Designing a nanobody against a DksA C4-type protein

The target is a DksA C4-type domain-containing protein from Chloroflexota.

Target sequence: MGRWLSAEQVRAVAAVMRLFVEDDLANGVSPTRGLWCDACERVRPAPGFIRYEQRQVCNACATEYEIQRARGLVRSIKEYLTAIRARRNAERP

Starting nanobody, numbered sequentially along the chain: QVQLVESGGGLVQPGGSLRLSCAASRSISGFKIMGWYRQAPGKERESVASHFSGILTVYADSVKGRFTISRDNAKNTVYLQMNSLKPEDTAVYYCTTIVSFTRRESWGQGTQVTVSS

Predicted starting complex, target first:
């Protein structure tokens, strides 16, 4: 099973992930520019996107992935993407 | 672009220790996420240790208490101290990092660790 993280530790990971958004904004990446997110399969605001191998992932999904990885729930980006796709398919009407 | 080069792997007996090094081509003081992954033969790679911007360090349950990630900013180097090594620790170990200017998870080439009698 996953490792136990406190709410404070989860917030710490999220705070680090927000720094990528803040740095992109400071470097002129437009918040109205859209990029395709390979995780949530939607166009998302460009600031804070992370490239994992051949996949680009919006900041929200990257944050979820990094938290799940820190909790030991997924071992890699590939495992995360497989799980989120499986969950999405199970939730379709 | 950040280049990462691992070293320090080798053959060691069970119960032994190794220290892996990861030399970066740029200052590591700005790295937000640094980590070590491993991949054993026939298995998918897995996260072993992660360091989130000096705030949080986490370890896989299988290595907790035995492995320690650390950094030396002056040498632009990240370390993984591995103690009480077991045969199941045998793998290629990879250093990784994510920094803002690349917006990419960067990987080193890997270093082989073999724990065998």
């Amino acid at each position: 099973m996953g490792r136990w993280l406190s709410a404070e530790q989860v917030r710490a990971v999220a705070a680090v992930m927000r720094l990528f958004v803040e740095d992109d904004l400071a470097n002129g990446v437009s918040p109205t520019r859209g990029l395709w997110c390979d995780a949530c399969e939607r166009v998302r605001p460009a600031p804070g996107f992370i490239r994992y191998e051949q996949r680009q992932v919006c900041n929200a999904c990257a944050t979820e992935y990094e938290i799940q990885r820190a909790r030991g729930l997924v071992r890699s980006i590939k495992e995360y993407l497989t799980a989120i796709r499986a969950r999405r398919n199970a939730e379709r009407p | 672009q950040v280049q990462l080069v691992e070293s320090g792997g080798g053959l060691v007996q069970p119960g032994g220790s190794l220290r892996l090094s990861c030399a970066a081509s740029r200052s590591i003081s700005g790295f937000k996420i640094m980590g070590w992954y491993r991949q054993a033969p026939g298995k998918e790679r897995e996260s072993v240790a992660s360091h989130f911007s000096g705030i949080l360090t986490v370890y896989a349950d299988s290595v907790k208490g035995r492995f320690t990630i650390s950094r030396d900013n002056a040498k632009n180097t990240v370390y993984l101290q591995m103690n009480s090594l077991k045969p199941e620790d045998t793998a290629v170990y990879y250093c990784t990092t994510i920094v803002s200017f690349t917006r990419r998870e960067s990987w080193g080439q890997g270093t082989q660790v073999t724990v065998s009698s």

All structures and binding effects here are predictions, so experiments might tell a different story.

Design 1. Problem: In the starting binder, K32 lies against target L19 and F20 and pairs with D23, I55 touches target A12, and R103 pairs with target D24 and bonds to the R51 backbone. Is binding lost with K32R/I55L/R103K? Solution: No, predicted binding improves, and this becomes the reference. R32 keeps the same partners, L55 moves to target V16, and K103 adds contact with target F20, although binder S100 loses its hydrogen bond to target D23. Better nonpolar packing may explain the gain, but no single substitution can be credited.

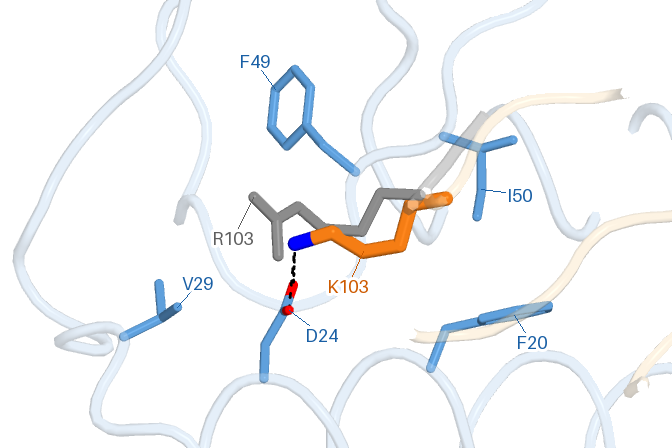
R103K near target F20, D24 and I50, with the old side chain gray, the new one orange and target residues blue. In every panel, a dashed line is a polar contact in that particular model; the text follows the consensus of the predictions, so the two can differ.

Design 2. Problem: Binder F52, in CDR2, rests on target V13, V16 and A70. What does F52N do to affinity? Solution: It sharply lowers predicted affinity. N52 only grazes the two valines, and binder S50 loses its hydrogen bond to target R69. A small polar side chain probably cannot cover this hydrophobic patch between helices.

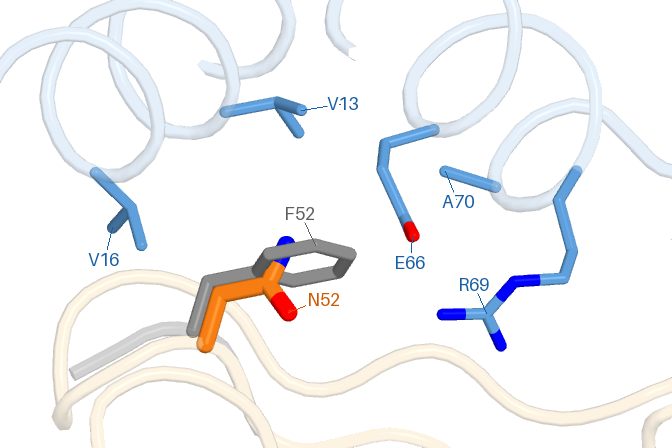
F52N among target V13, V16, R69 and A70.

Design 3. Problem: Binder S50 bonds to target R69, F52 covers the hydrophobic patch, and E105 in CDR3 pairs with the target backbone at R51 and touches Y52. What is the binding consequence of S50G/F52Y/E105R? Solution: Predicted binding is reduced. The new tyrosine bonds to target E66 and R69, but the hydrogen bonds from positions 50 and 105 disappear, as does binder R45's salt bridge to target E53. These losses plausibly outweigh the gains.

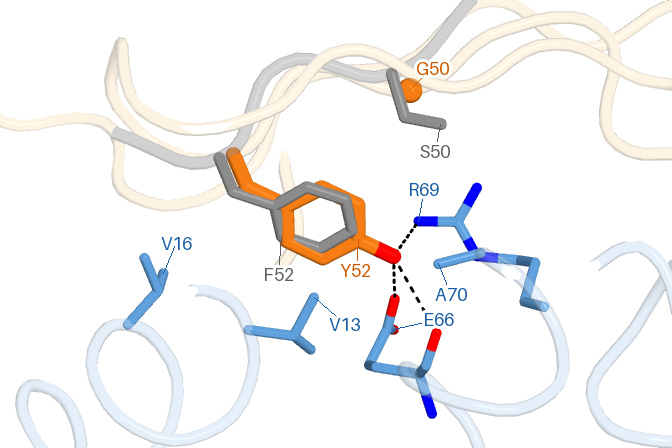
S50G/F52Y beside target V13, E66, R69 and A70.

Design 4. Problem: Binder L56, in CDR2, leans on target Q9. Is binding lost with L56V? Solution: No, predicted binding is preserved, and the reference stands. Valine still reaches Q9, suggesting that a shorter side chain suffices. A new salt bridge from binder E44 to target K78 brings no clear benefit.

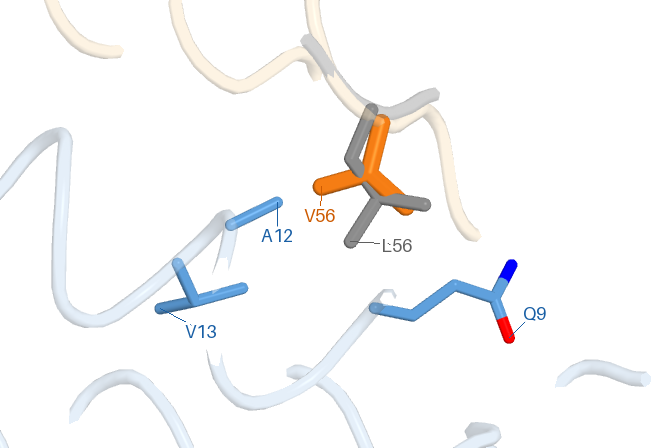
L56V beside target Q9, A12 and V13.

Design 5. Problem: Binder F52 contacts target V13, V16 and A70. What does F52Y alone do to affinity? Solution: It leaves predicted affinity about the same, so phenylalanine stays. Tyrosine keeps V13 and A70, giving up V16 for hydrogen bonds to target E66 and R69, apparently an even trade. The decline in design 3 therefore probably involves S50G, E105R or both.

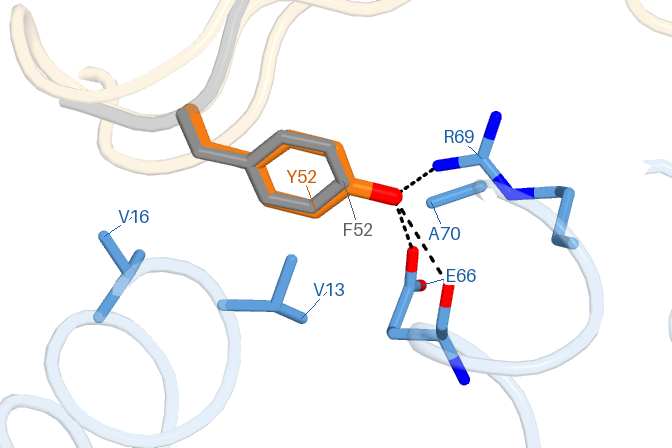
F52Y among target V13, V16, E66, R69 and A70.

Design 6. Problem: Binder Y59, in CDR2, makes a backbone hydrogen bond to target R3. How does the Y59M variant fare? Solution: Predicted binding is essentially unaltered. The bond survives, as expected when it does not depend on the side chain. Binder D61 gains a salt bridge to R3, but the reference stands.

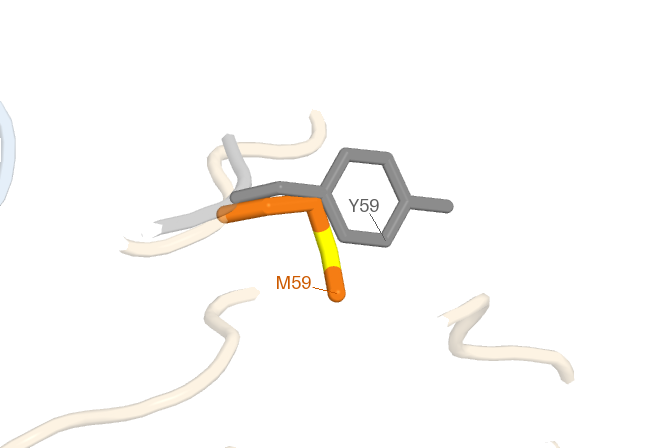
Y59M, with no target residue close enough to be drawn.

Design 7. Problem: Binder R104, in CDR3, lies against target R51 despite their shared positive charge. Is binding lost with R104E? Solution: No, computed binding holds steady, and R104 is retained. Glutamate turns the like-charge pairing into a salt bridge without a clear gain, perhaps because water screens charges here.

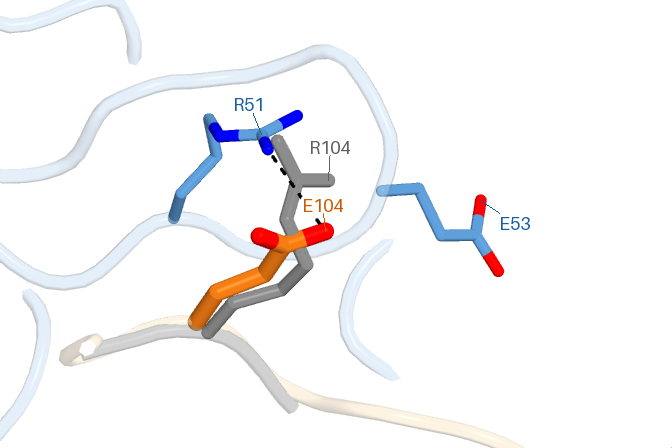
R104E beside target R51 and E53.

Design 8. Problem: Binder I33, in CDR1, touches target F20 and E66, V58 touches target A70, and Y59 bonds to target R3. What does I33A/V58I/Y59N do to affinity? Solution: It lowers predicted affinity. A33 scarcely reaches F20, I58 adds contact with target R69, and N59 keeps the backbone bond. The binder shifts, losing contacts that include its Y37 bond to R69. Lost bulk at 33 is a plausible cause, though it is not isolated.

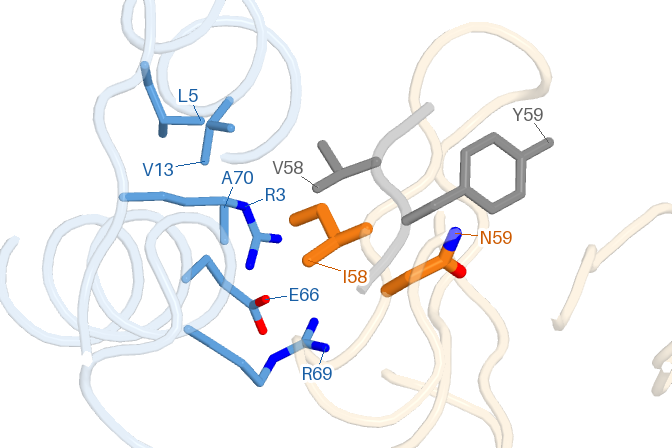
V58I/Y59N near target R3, L5, R69 and A70.

Design 9. Problem: Binder F52 covers the hydrophobic patch, V58 meets target A70, and S100 brushes target F20 and D23. What is the binding consequence of F52H/V58H/S100N? Solution: Predicted binding is greatly reduced. The binder cannot be placed reliably, so its new contacts are unknown. As with F52N, added polarity over the patch may be responsible.

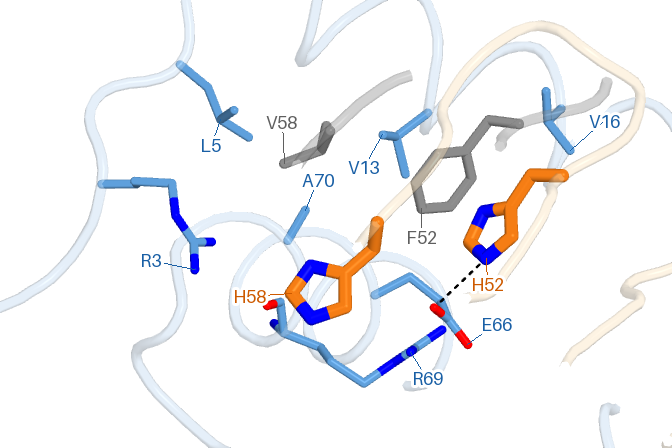
F52H/V58H with target V13, V16, R69 and A70.

Design 10. Problem: Binder I33 contacts target F20 and E66, while binder L56 and Y59 meet target Q9 and R3. Is binding lost with I33L/L56I/Y59F? Solution: Yes, predicted binding declines. I56 and F59 keep their partners, but L33 loses F20. Together with design 8, this suggests that isoleucine's shape helps it reach that ring.

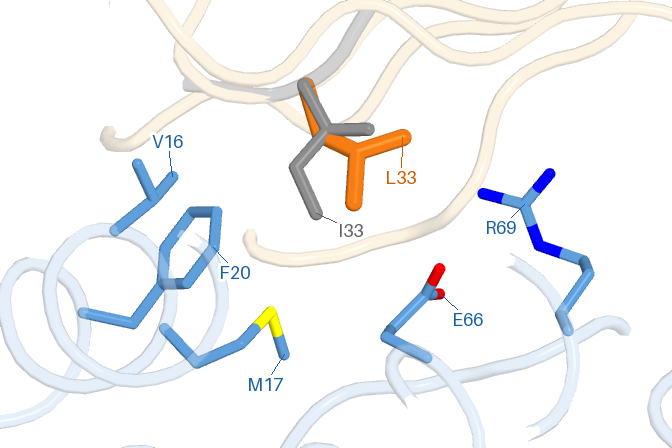
I33L near target V16, F20 and E66.

Design 11. Problem: Binder R32 engages target L19, F20 and D23, S50 bonds to target R69, and L56 touches target Q9. What does R32P/S50F/L56Q do to affinity? Solution: It lowers modelled affinity. P32 retains only F20, F50 touches R69 without a hydrogen bond, and Q56 finds no lasting partner. Binder K103 picks up a salt bridge to D23, apparently too little to compensate.

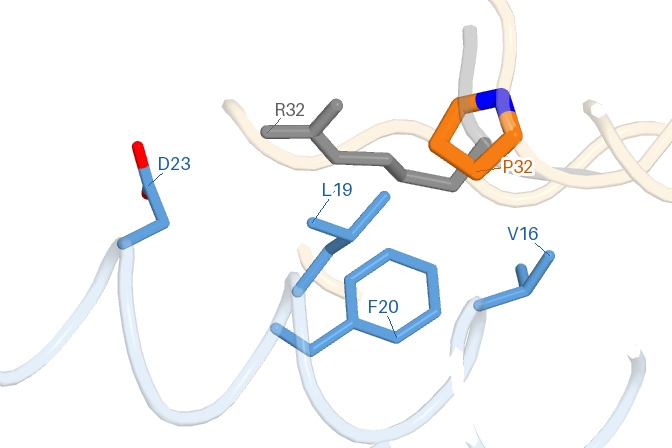
R32P beside target L19, F20 and D23.

Design 12. Problem: Binder S53, in CDR2, sits against target V16. How does the S53A variant fare? Solution: Predicted binding is about the same, and serine stays. Alanine makes only glancing contact with V16, so the hydroxyl probably contributes little.

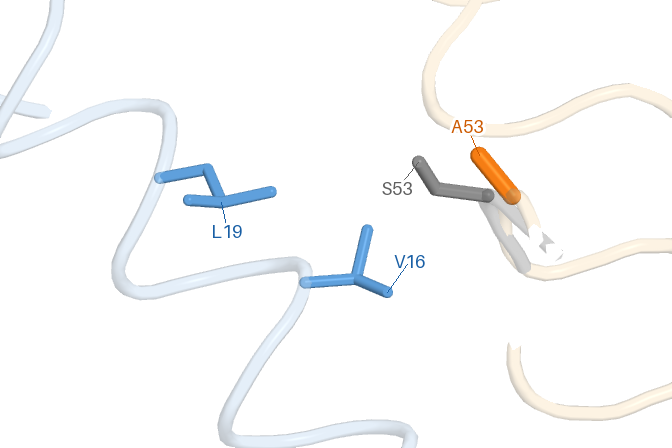
S53A near target V16 and L19.

Design 13. Problem: Binder S50, L55 and R104 contact target R69, V16 and R51, respectively. Is binding lost with S50E/L55I/R104Q? Solution: Yes, computed binding declines. I55 returns to target A12, and Q104 bonds to R51. E50 forms a salt bridge with R69 but sits near the negative target E66, while binder S47 loses its bond to R69. A larger, charged residue may disrupt this polar network, though the other substitutions could contribute.

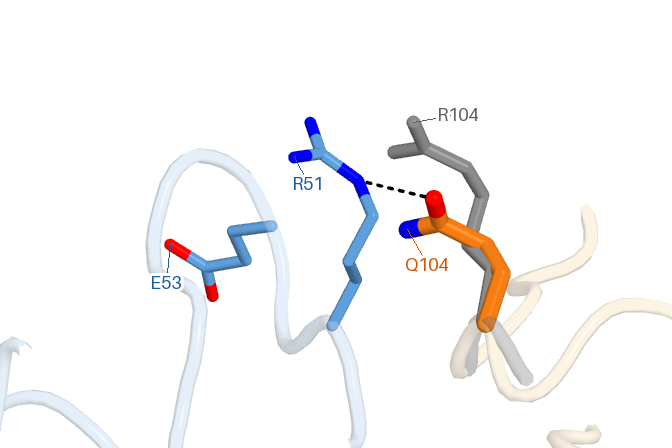
R104Q beside target R51 and E53.

Design 14. Problem: Binder V99, in CDR3, only skims target F20. What does V99D do to affinity? Solution: It raises predicted affinity, and this becomes the reference. Aspartate touches F20 just as lightly, so the contacts do not explain the gain.

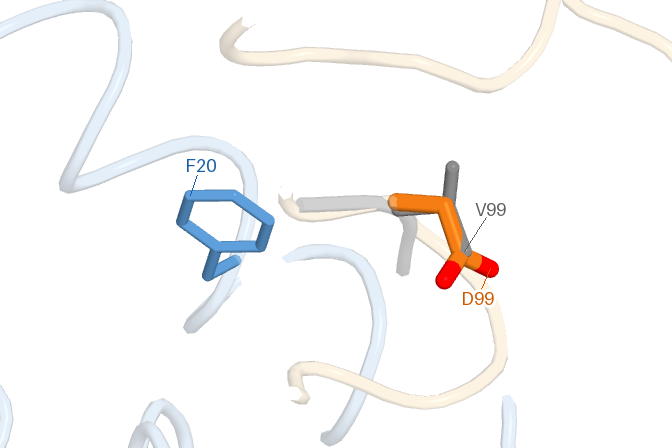
V99D near target F20.

Design 15. Problem: Binder S100, next along CDR3, lightly touches target F20 and D23. What is the binding consequence of S100D? Solution: Predicted binding is reduced. D100 has no stable target contact, and binder K103 loses its packing against target D24. Repulsion from the acidic D23 and D24 is a likely reason.

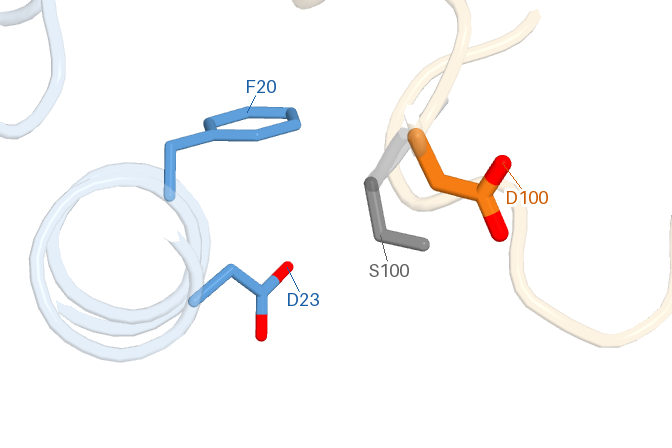
S100D near target F20 and D23.

Design 16. Problem: Binder L56 still rests on target Q9. Is binding lost with L56V now that D99 is present? Solution: No, predicted binding is preserved, and leucine stays. Valine touches both Q9 and target A12, while small gains and losses elsewhere appear to cancel.

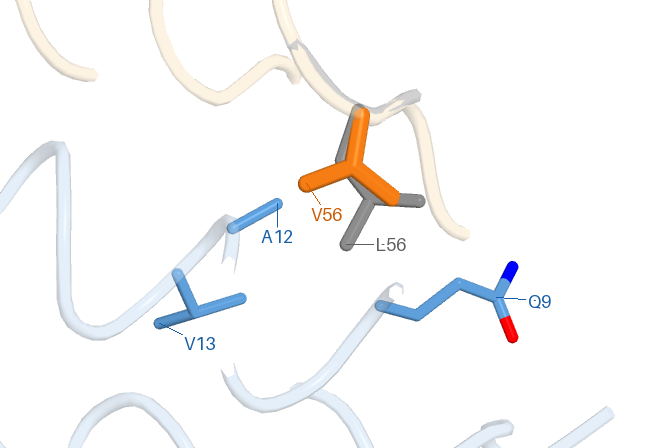
L56V with target Q9, A12 and V13.

The best overall is design 14, which carries K32R/I55L/V99D/R103K and is predicted to bind far better than the starting nanobody.

Final sequence: QVQLVESGGGLVQPGGSLRLSCAASRSISGFRIMGWYRQAPGKERESVASHFSGLLTVYADSVKGRFTISRDNAKNTVYLQMNSLKPEDTAVYYCTTIDSFTKRESWGQGTQVTVSS

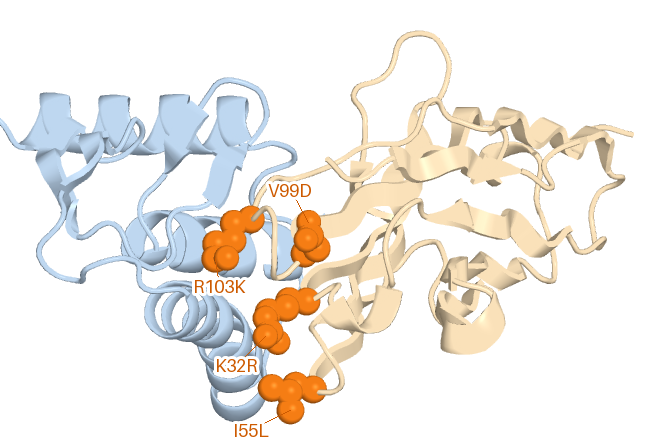
The final complex, with the target pale blue, the binder pale orange and side chains that differ from the start as orange spheres.

The predictions favor a binder that covers the target's hydrophobic surfaces. That means phenylalanine or tyrosine at binder position 52, over target V13 and A70, and probably isoleucine at 33, against target F20. Binder I98, never varied, also meets target F20, I50 and Y52.

Around this core, the favored design pairs positive side chains at binder 32 and 103 with target D23 and D24, and the backbone at binder 103 and 105 with target R51. Binder Y37, S47 and S50 hydrogen bond to target R69. Every design replacing S50 fares worse, though each also carries other substitutions. Aspartate is favored at binder 99 for unclear reasons, while 53, 56, 59 and 104 tolerate the single substitutions tried.

The predictions argue against a small polar residue at binder 52 or an acid at 100 and, less firmly, against reshaping 33 or disturbing the backbone pairing at 105. An extra salt bridge or hydrogen bond does not by itself promise better predicted binding.